The target is the ribonuclease (barnase) inhibitor barstar from Micromonospora, possibly a single domain of it.

Target sequence: MTVCRDAAPELPGATVLSGATARTRPALFAALAGALTLPAHLGSTWDALSDVLRDRLDAGPLTLLIIDAGELLVDEPTGQYALLFAVFGDLATSAPHPLRVVLHGASPADR

Starting minibinder sequence: SKTHEIIFTREGAIESLKSIIEKTDDKELKELTKELLKKVEGGSYKALRAAFGLIGIALYGSEEAAKEFLRKVLN

All structures and binding effects here are computed rather than measured, and they may be mistaken.

## Gly53 to Leu

The first mutant changes the binder's glycine 53 to leucine and is predicted to bind far worse. Gly53, in the third helix, only grazes the target's Ala82, Phe85 and Ala86. Leucine rests against both alanines, but the binder shifts, and its Tyr45 loses a hydrogen bond to the target's Asp90. The helices probably sit too close here for a large side chain.

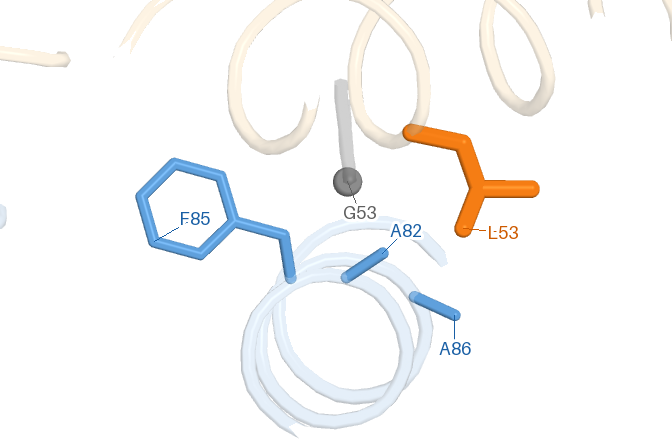
Glycine 53 to leucine near Ala82, Phe85 and Ala86, with the old residue gray, the new one orange and target residues blue. In every panel, a dashed line is a polar contact in that particular model; a bond that most other predictions lack is treated as absent in the text.

## Ala65 to Phe

Changing alanine 65 to phenylalanine, in the binder's fourth helix, gives a mutant predicted to bind worse. The ring lies against the target's Thr78, as alanine does, so the extra bulk finds no new partner. Meanwhile the binder's Tyr60 loses touch with the target's Gly105.

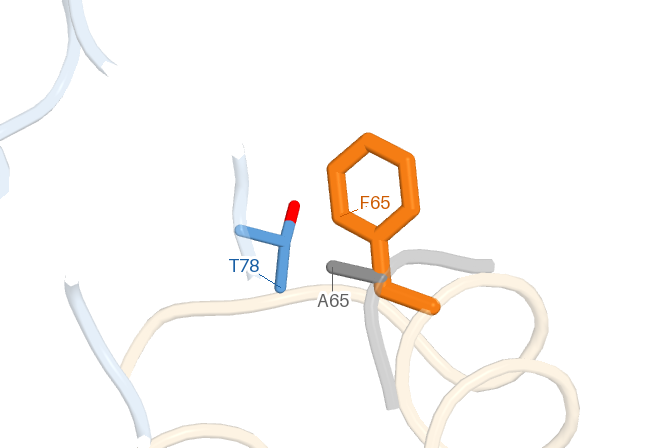
Alanine 65 to phenylalanine, beside the target's Thr78.

## Gly56 to Ala

With glycine 56 to alanine, in its third helix, the binder is predicted to bind better. Glycine hardly reaches the target's Tyr81 and Phe85, whereas the added methyl group nestles against both. It likely fills a small hydrophobic gap, and alanine also favors a helix more than glycine does. This becomes the best design so far, and the next mutants carry Ala56.

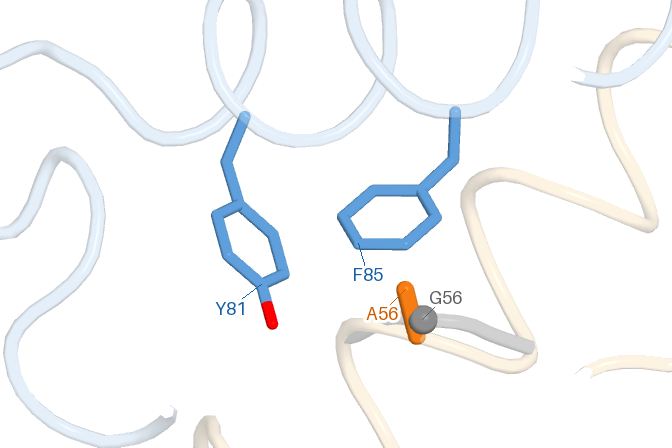
Glycine 56 to alanine, with the target's Tyr81 and Phe85.

## Glu5 to Arg

Glutamate 5 to arginine, on the binder's first strand, is predicted to bind far worse than the best design so far. Glu5 forms a salt bridge with the target's Arg100 and leans on its Val102. The mutant cannot be placed reliably, so its contacts are unknown, but repulsion between the arginines is a plausible cause.

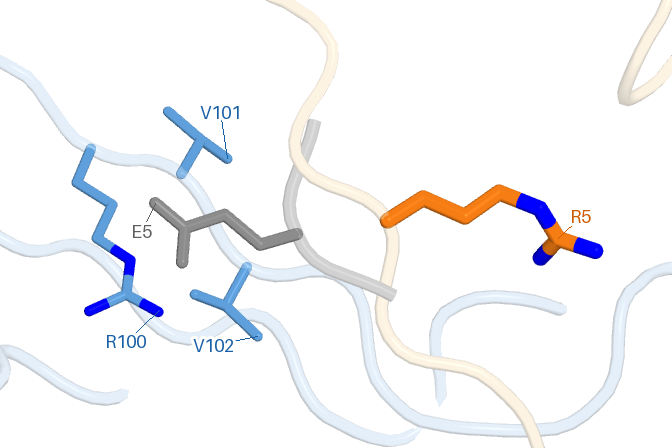
Glutamate 5 to arginine, near the target's Arg100, Val101 and Val102.

## Phe69 to Met

The mutant with phenylalanine 69 to methionine, in the binder's fourth helix, is predicted to bind worse. Both side chains touch the target's Ala82, but packing rearranges elsewhere: the target's Phe85 trades the binder's Ile6 for Phe8 and Phe52, and the binder's Tyr60 leaves the target's Gly70 and Ser107. The rigid ring may brace the interface better than a flexible chain.

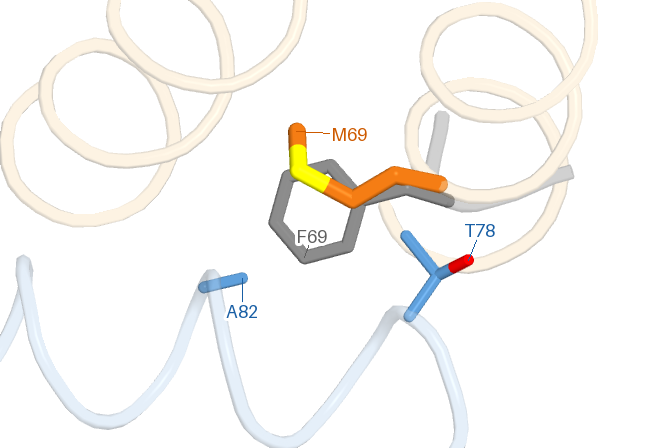
Phenylalanine 69 to methionine, with the target's Thr78 and Ala82.

## His4 to Ile

After histidine 4 to isoleucine, on the first strand, the binder is predicted to bind far worse. The backbone hydrogen bond from this position to the target's Leu103 survives, but Leu103 loses its packing with the binder's Ile6 and its backbone hydrogen bond to the binder's Tyr60. Isoleucine normally suits a strand, and its own contacts do not explain so large a drop.

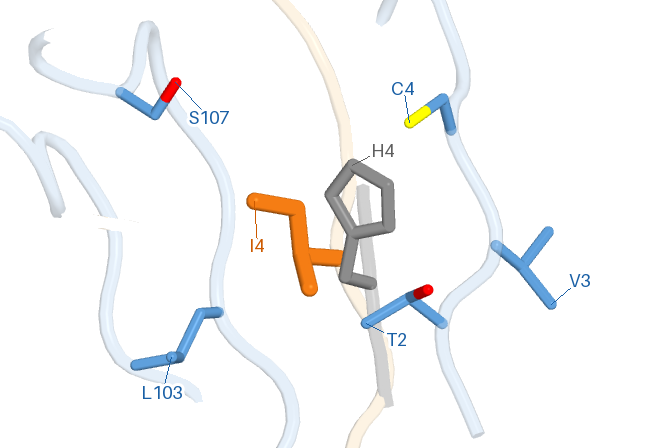
Histidine 4 to isoleucine, among the target's Thr2, Val3, Cys4, Leu103 and Ser107.

## Ser1 to Gln

At the binder's N-terminus, serine 1 to glutamine is predicted to bind worse. Serine sits against the target's His104 and Gly105; glutamine keeps the Gly105 contact and hydrogen bonds to His104. That looks harmless, though ordering a longer side chain at a chain end may cost more than the bond returns.

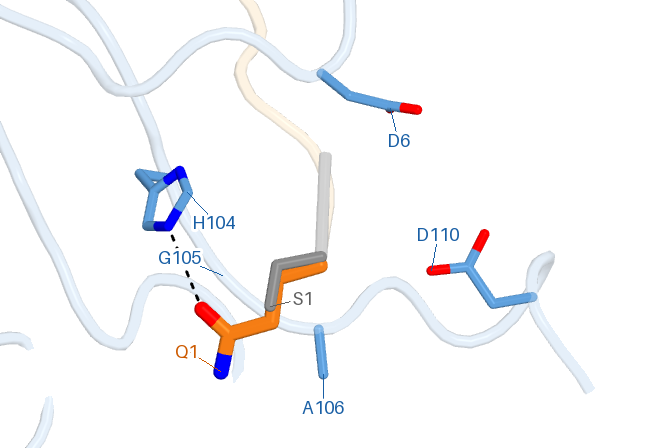
Serine 1 to glutamine, near the target's Asp6, His104 and Gly105.

## Ala56 to Phe

Taking the binder's alanine 56 to phenylalanine yields a mutant predicted to bind worse. The ring keeps alanine's contacts with the target's Tyr81 and Phe85 and extends to Leu72 and Leu103. However, the binder's Tyr60, a helical turn away, loses its hydrogen bond to the Leu103 backbone and its contact with the target's Gly105. The ring probably crowds it.

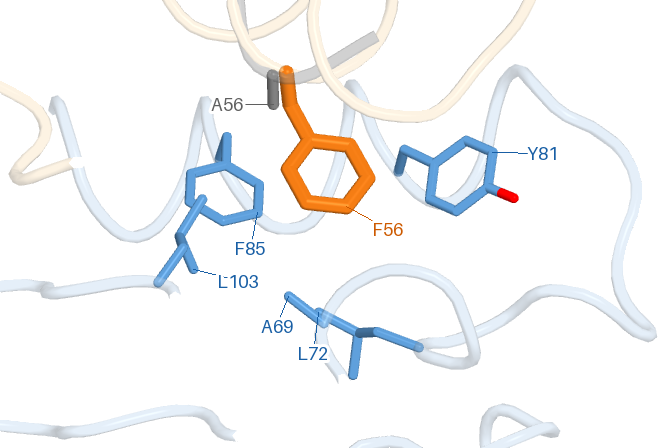
Alanine 56 to phenylalanine, with the target's Leu72, Tyr81, Phe85 and Leu103.

## His4 to Met

Histidine 4 to methionine leaves the binder predicted to bind worse. Methionine preserves the backbone bond to the target's Leu103 and adds packing on its Thr2, Val3 and Cys4, while the binder's Tyr60 slips off the target's Gly70. Neither hydrophobic replacement matches histidine, for reasons the contacts leave unclear.

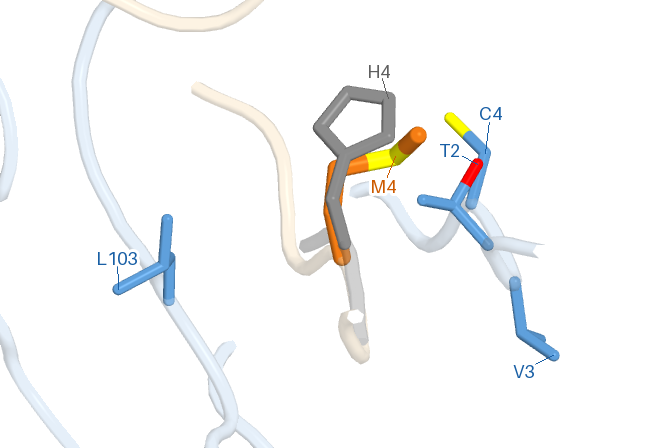
Histidine 4 to methionine, beside the target's Thr2, Val3, Cys4 and Leu103.

## Gly53 to Trp

With glycine 53 to tryptophan, the binder is predicted to bind far worse. Where glycine just brushes the target's helix, the indole presses on its Ala82, Leu83 and Ala86, and the binder's Phe8 comes away from the target's Gly89 and Ala92. As with leucine, the bulk seems to act as a wedge.

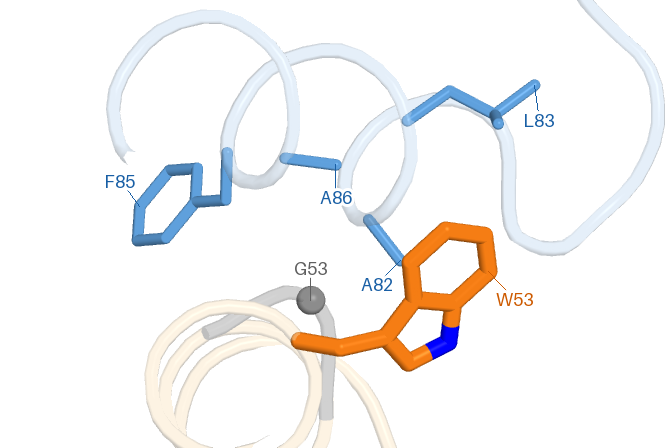
Glycine 53 to tryptophan, with the target's Ala82, Leu83, Phe85 and Ala86.

## Ala56 to Arg

The mutant carrying alanine 56 to arginine is predicted to bind far worse. Arginine still lies against the target's Tyr81 and Phe85 and adds hydrogen bonds to the backbone of its Ala69 and Leu72. But the binder's Tyr60 again loses its bond to the target's Leu103, and the binder's Ile57 parts from the target's Thr78. Burying a charge in this hydrophobic site probably compounds the crowding.

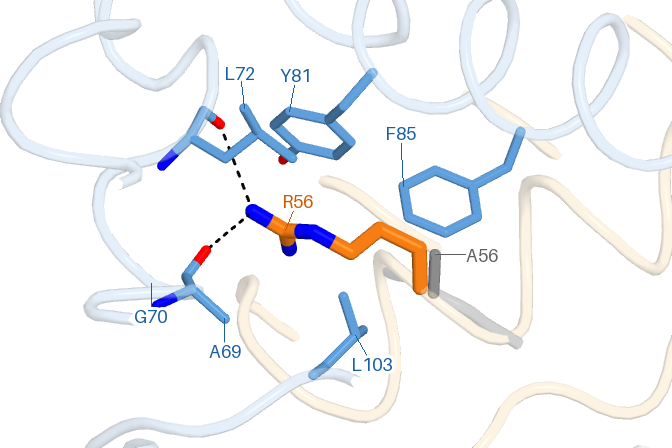
Alanine 56 to arginine, among the target's Ala69, Leu72, Tyr81 and Phe85.

## Phe69 to Ile

When the edit is phenylalanine 69 to isoleucine, the binder is predicted to bind worse. The shorter side chain touches the target's Thr78 instead of Ala82, and the binder's Ile57 loses that threonine. As with methionine, the binder's Ile6 and Tyr60 give up contacts, suggesting that hydrophobicity alone cannot replace the ring's shape.

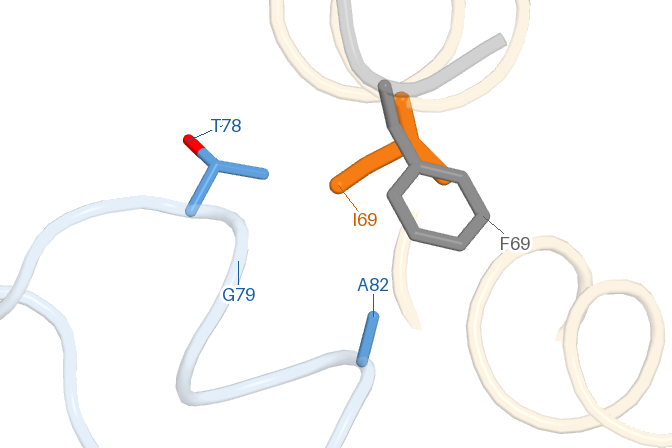
Phenylalanine 69 to isoleucine, near the target's Thr78, Gly79 and Ala82.

## Phe52 to Thr

Phenylalanine 52 to threonine, in the binder's third helix, is predicted to bind far worse. The ring covers the target's Gly89, whose lack of a side chain lets a flat group approach closely. Threonine abandons that contact and hydrogen bonds to the backbone of the target's Phe85, apparently a poor trade for the buried surface.

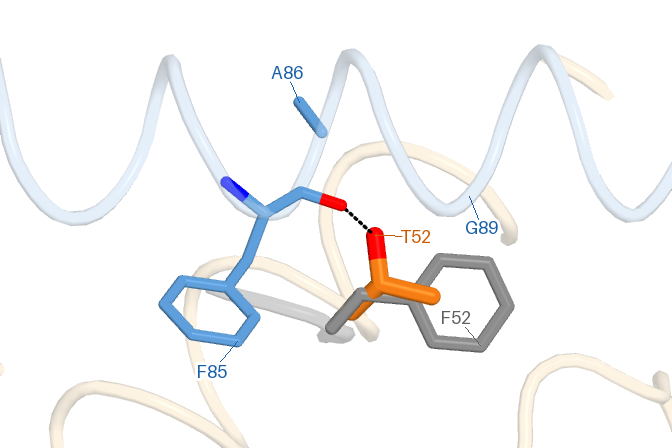
Phenylalanine 52 to threonine, with the target's Phe85, Ala86 and Gly89.

## Ala56 to Tyr

Changing alanine 56 to tyrosine produces a mutant predicted to bind worse. Tyrosine retains the target's Tyr81 and Phe85, reaches its Leu103 and hydrogen bonds to its Ala69 backbone. Like phenylalanine and arginine, it costs the binder's Tyr60 the bond to Leu103, which points to size as the shared problem.

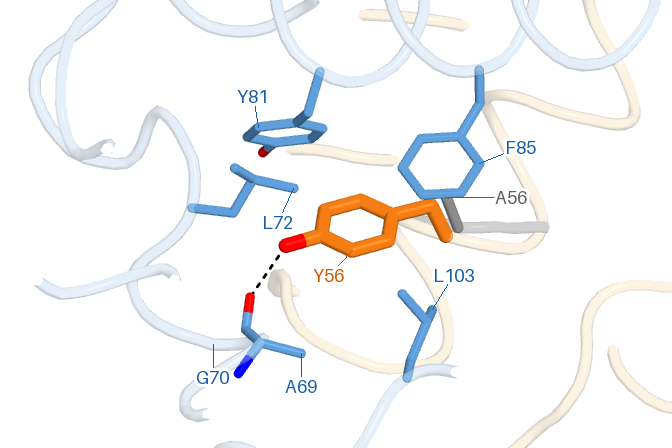
Alanine 56 to tyrosine, among the target's Ala69, Tyr81, Phe85 and Leu103.

## Ala65 to Lys

With alanine 65 to lysine, the binder is predicted to bind better. Alanine rests on the target's Thr78, which lysine scarcely touches. Elsewhere, the binder's Phe52 gains contact with the target's Phe85, and the backbone of the binder's Ala56 hydrogen bonds to the target's Tyr81. The benefit may be indirect: unlike phenylalanine, a flexible, charged side chain can turn toward solvent and let the helices settle. Lys65 joins Ala56 in the best design so far.

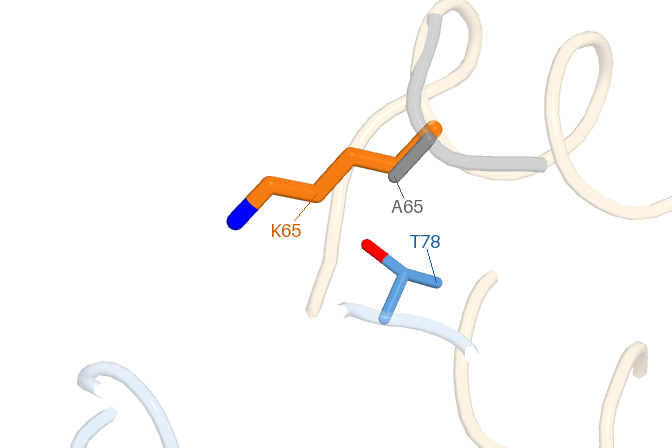
Alanine 65 to lysine, beside the target's Thr78.

## Phe52 to Tyr

Phenylalanine 52 to tyrosine gives a mutant predicted to bind about as well as the best design so far. Either ring covers the target's Phe85 and Gly89, although the binder's Tyr60 loses contact with the target's Gly70. The aromatic face seems to be what matters, with the hydroxyl adding little, and Phe52 stays.

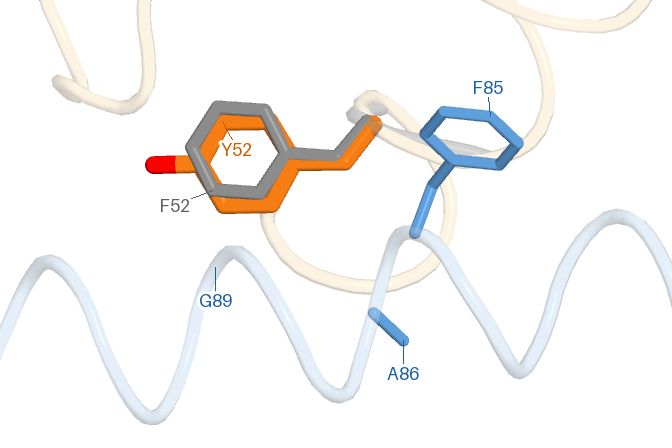
Phenylalanine 52 to tyrosine, with the target's Phe85, Ala86 and Gly89.

## What the target wants

The best design overall carries glycine 56 to alanine and alanine 65 to lysine. It is predicted to bind far better than the starting design, with a confidently modelled interface.

Final sequence: SKTHEIIFTREGAIESLKSIIEKTDDKELKELTKELLKKVEGGSYKALRAAFGLIAIALYGSEEKAKEFLRKVLN

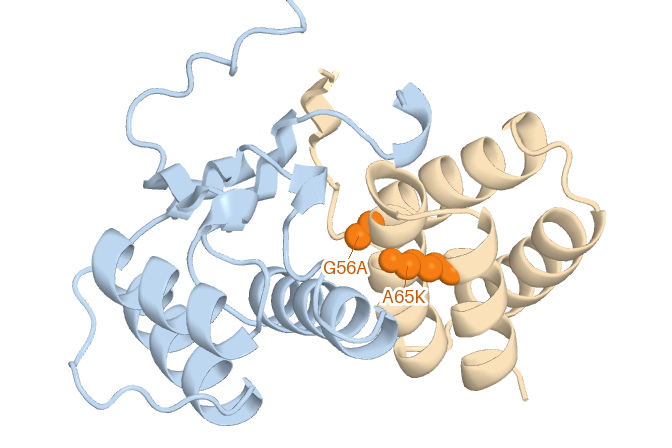
The final complex, with the target pale blue, the binder pale orange and the changed side chains as orange spheres.

The predictions favor a binder strand paired through its backbone with the target's Val101, Leu103 and Gly105, with an acidic residue at binder position 5 facing the target's Arg100. The binder's Ser1 and His4 fare better than their replacements.

Along the target's helix, they favor close hydrophobic complementarity. The binder needs an aromatic ring at 52 over the target's Phe85 and Gly89, glycine at 53, alanine at 56 against the target's Tyr81 and Phe85, and phenylalanine at 69 on the target's Ala82. Peripheral position 65 prefers lysine to alanine or phenylalanine.

The binder's Ile6, Phe8, Ile57 and Tyr60 supply further packing, while its Tyr45 and Arg49 engage the target's Asp90. None of these is edited, so their importance is inferred from contacts alone.

The predictions argue against bulk at binder positions 53 and 56, positive charge at 5 or 56, and losing the ring at 52 or 69. Added contacts repeatedly fail to pay when they come with the loss of existing ones, especially around the binder's Tyr60.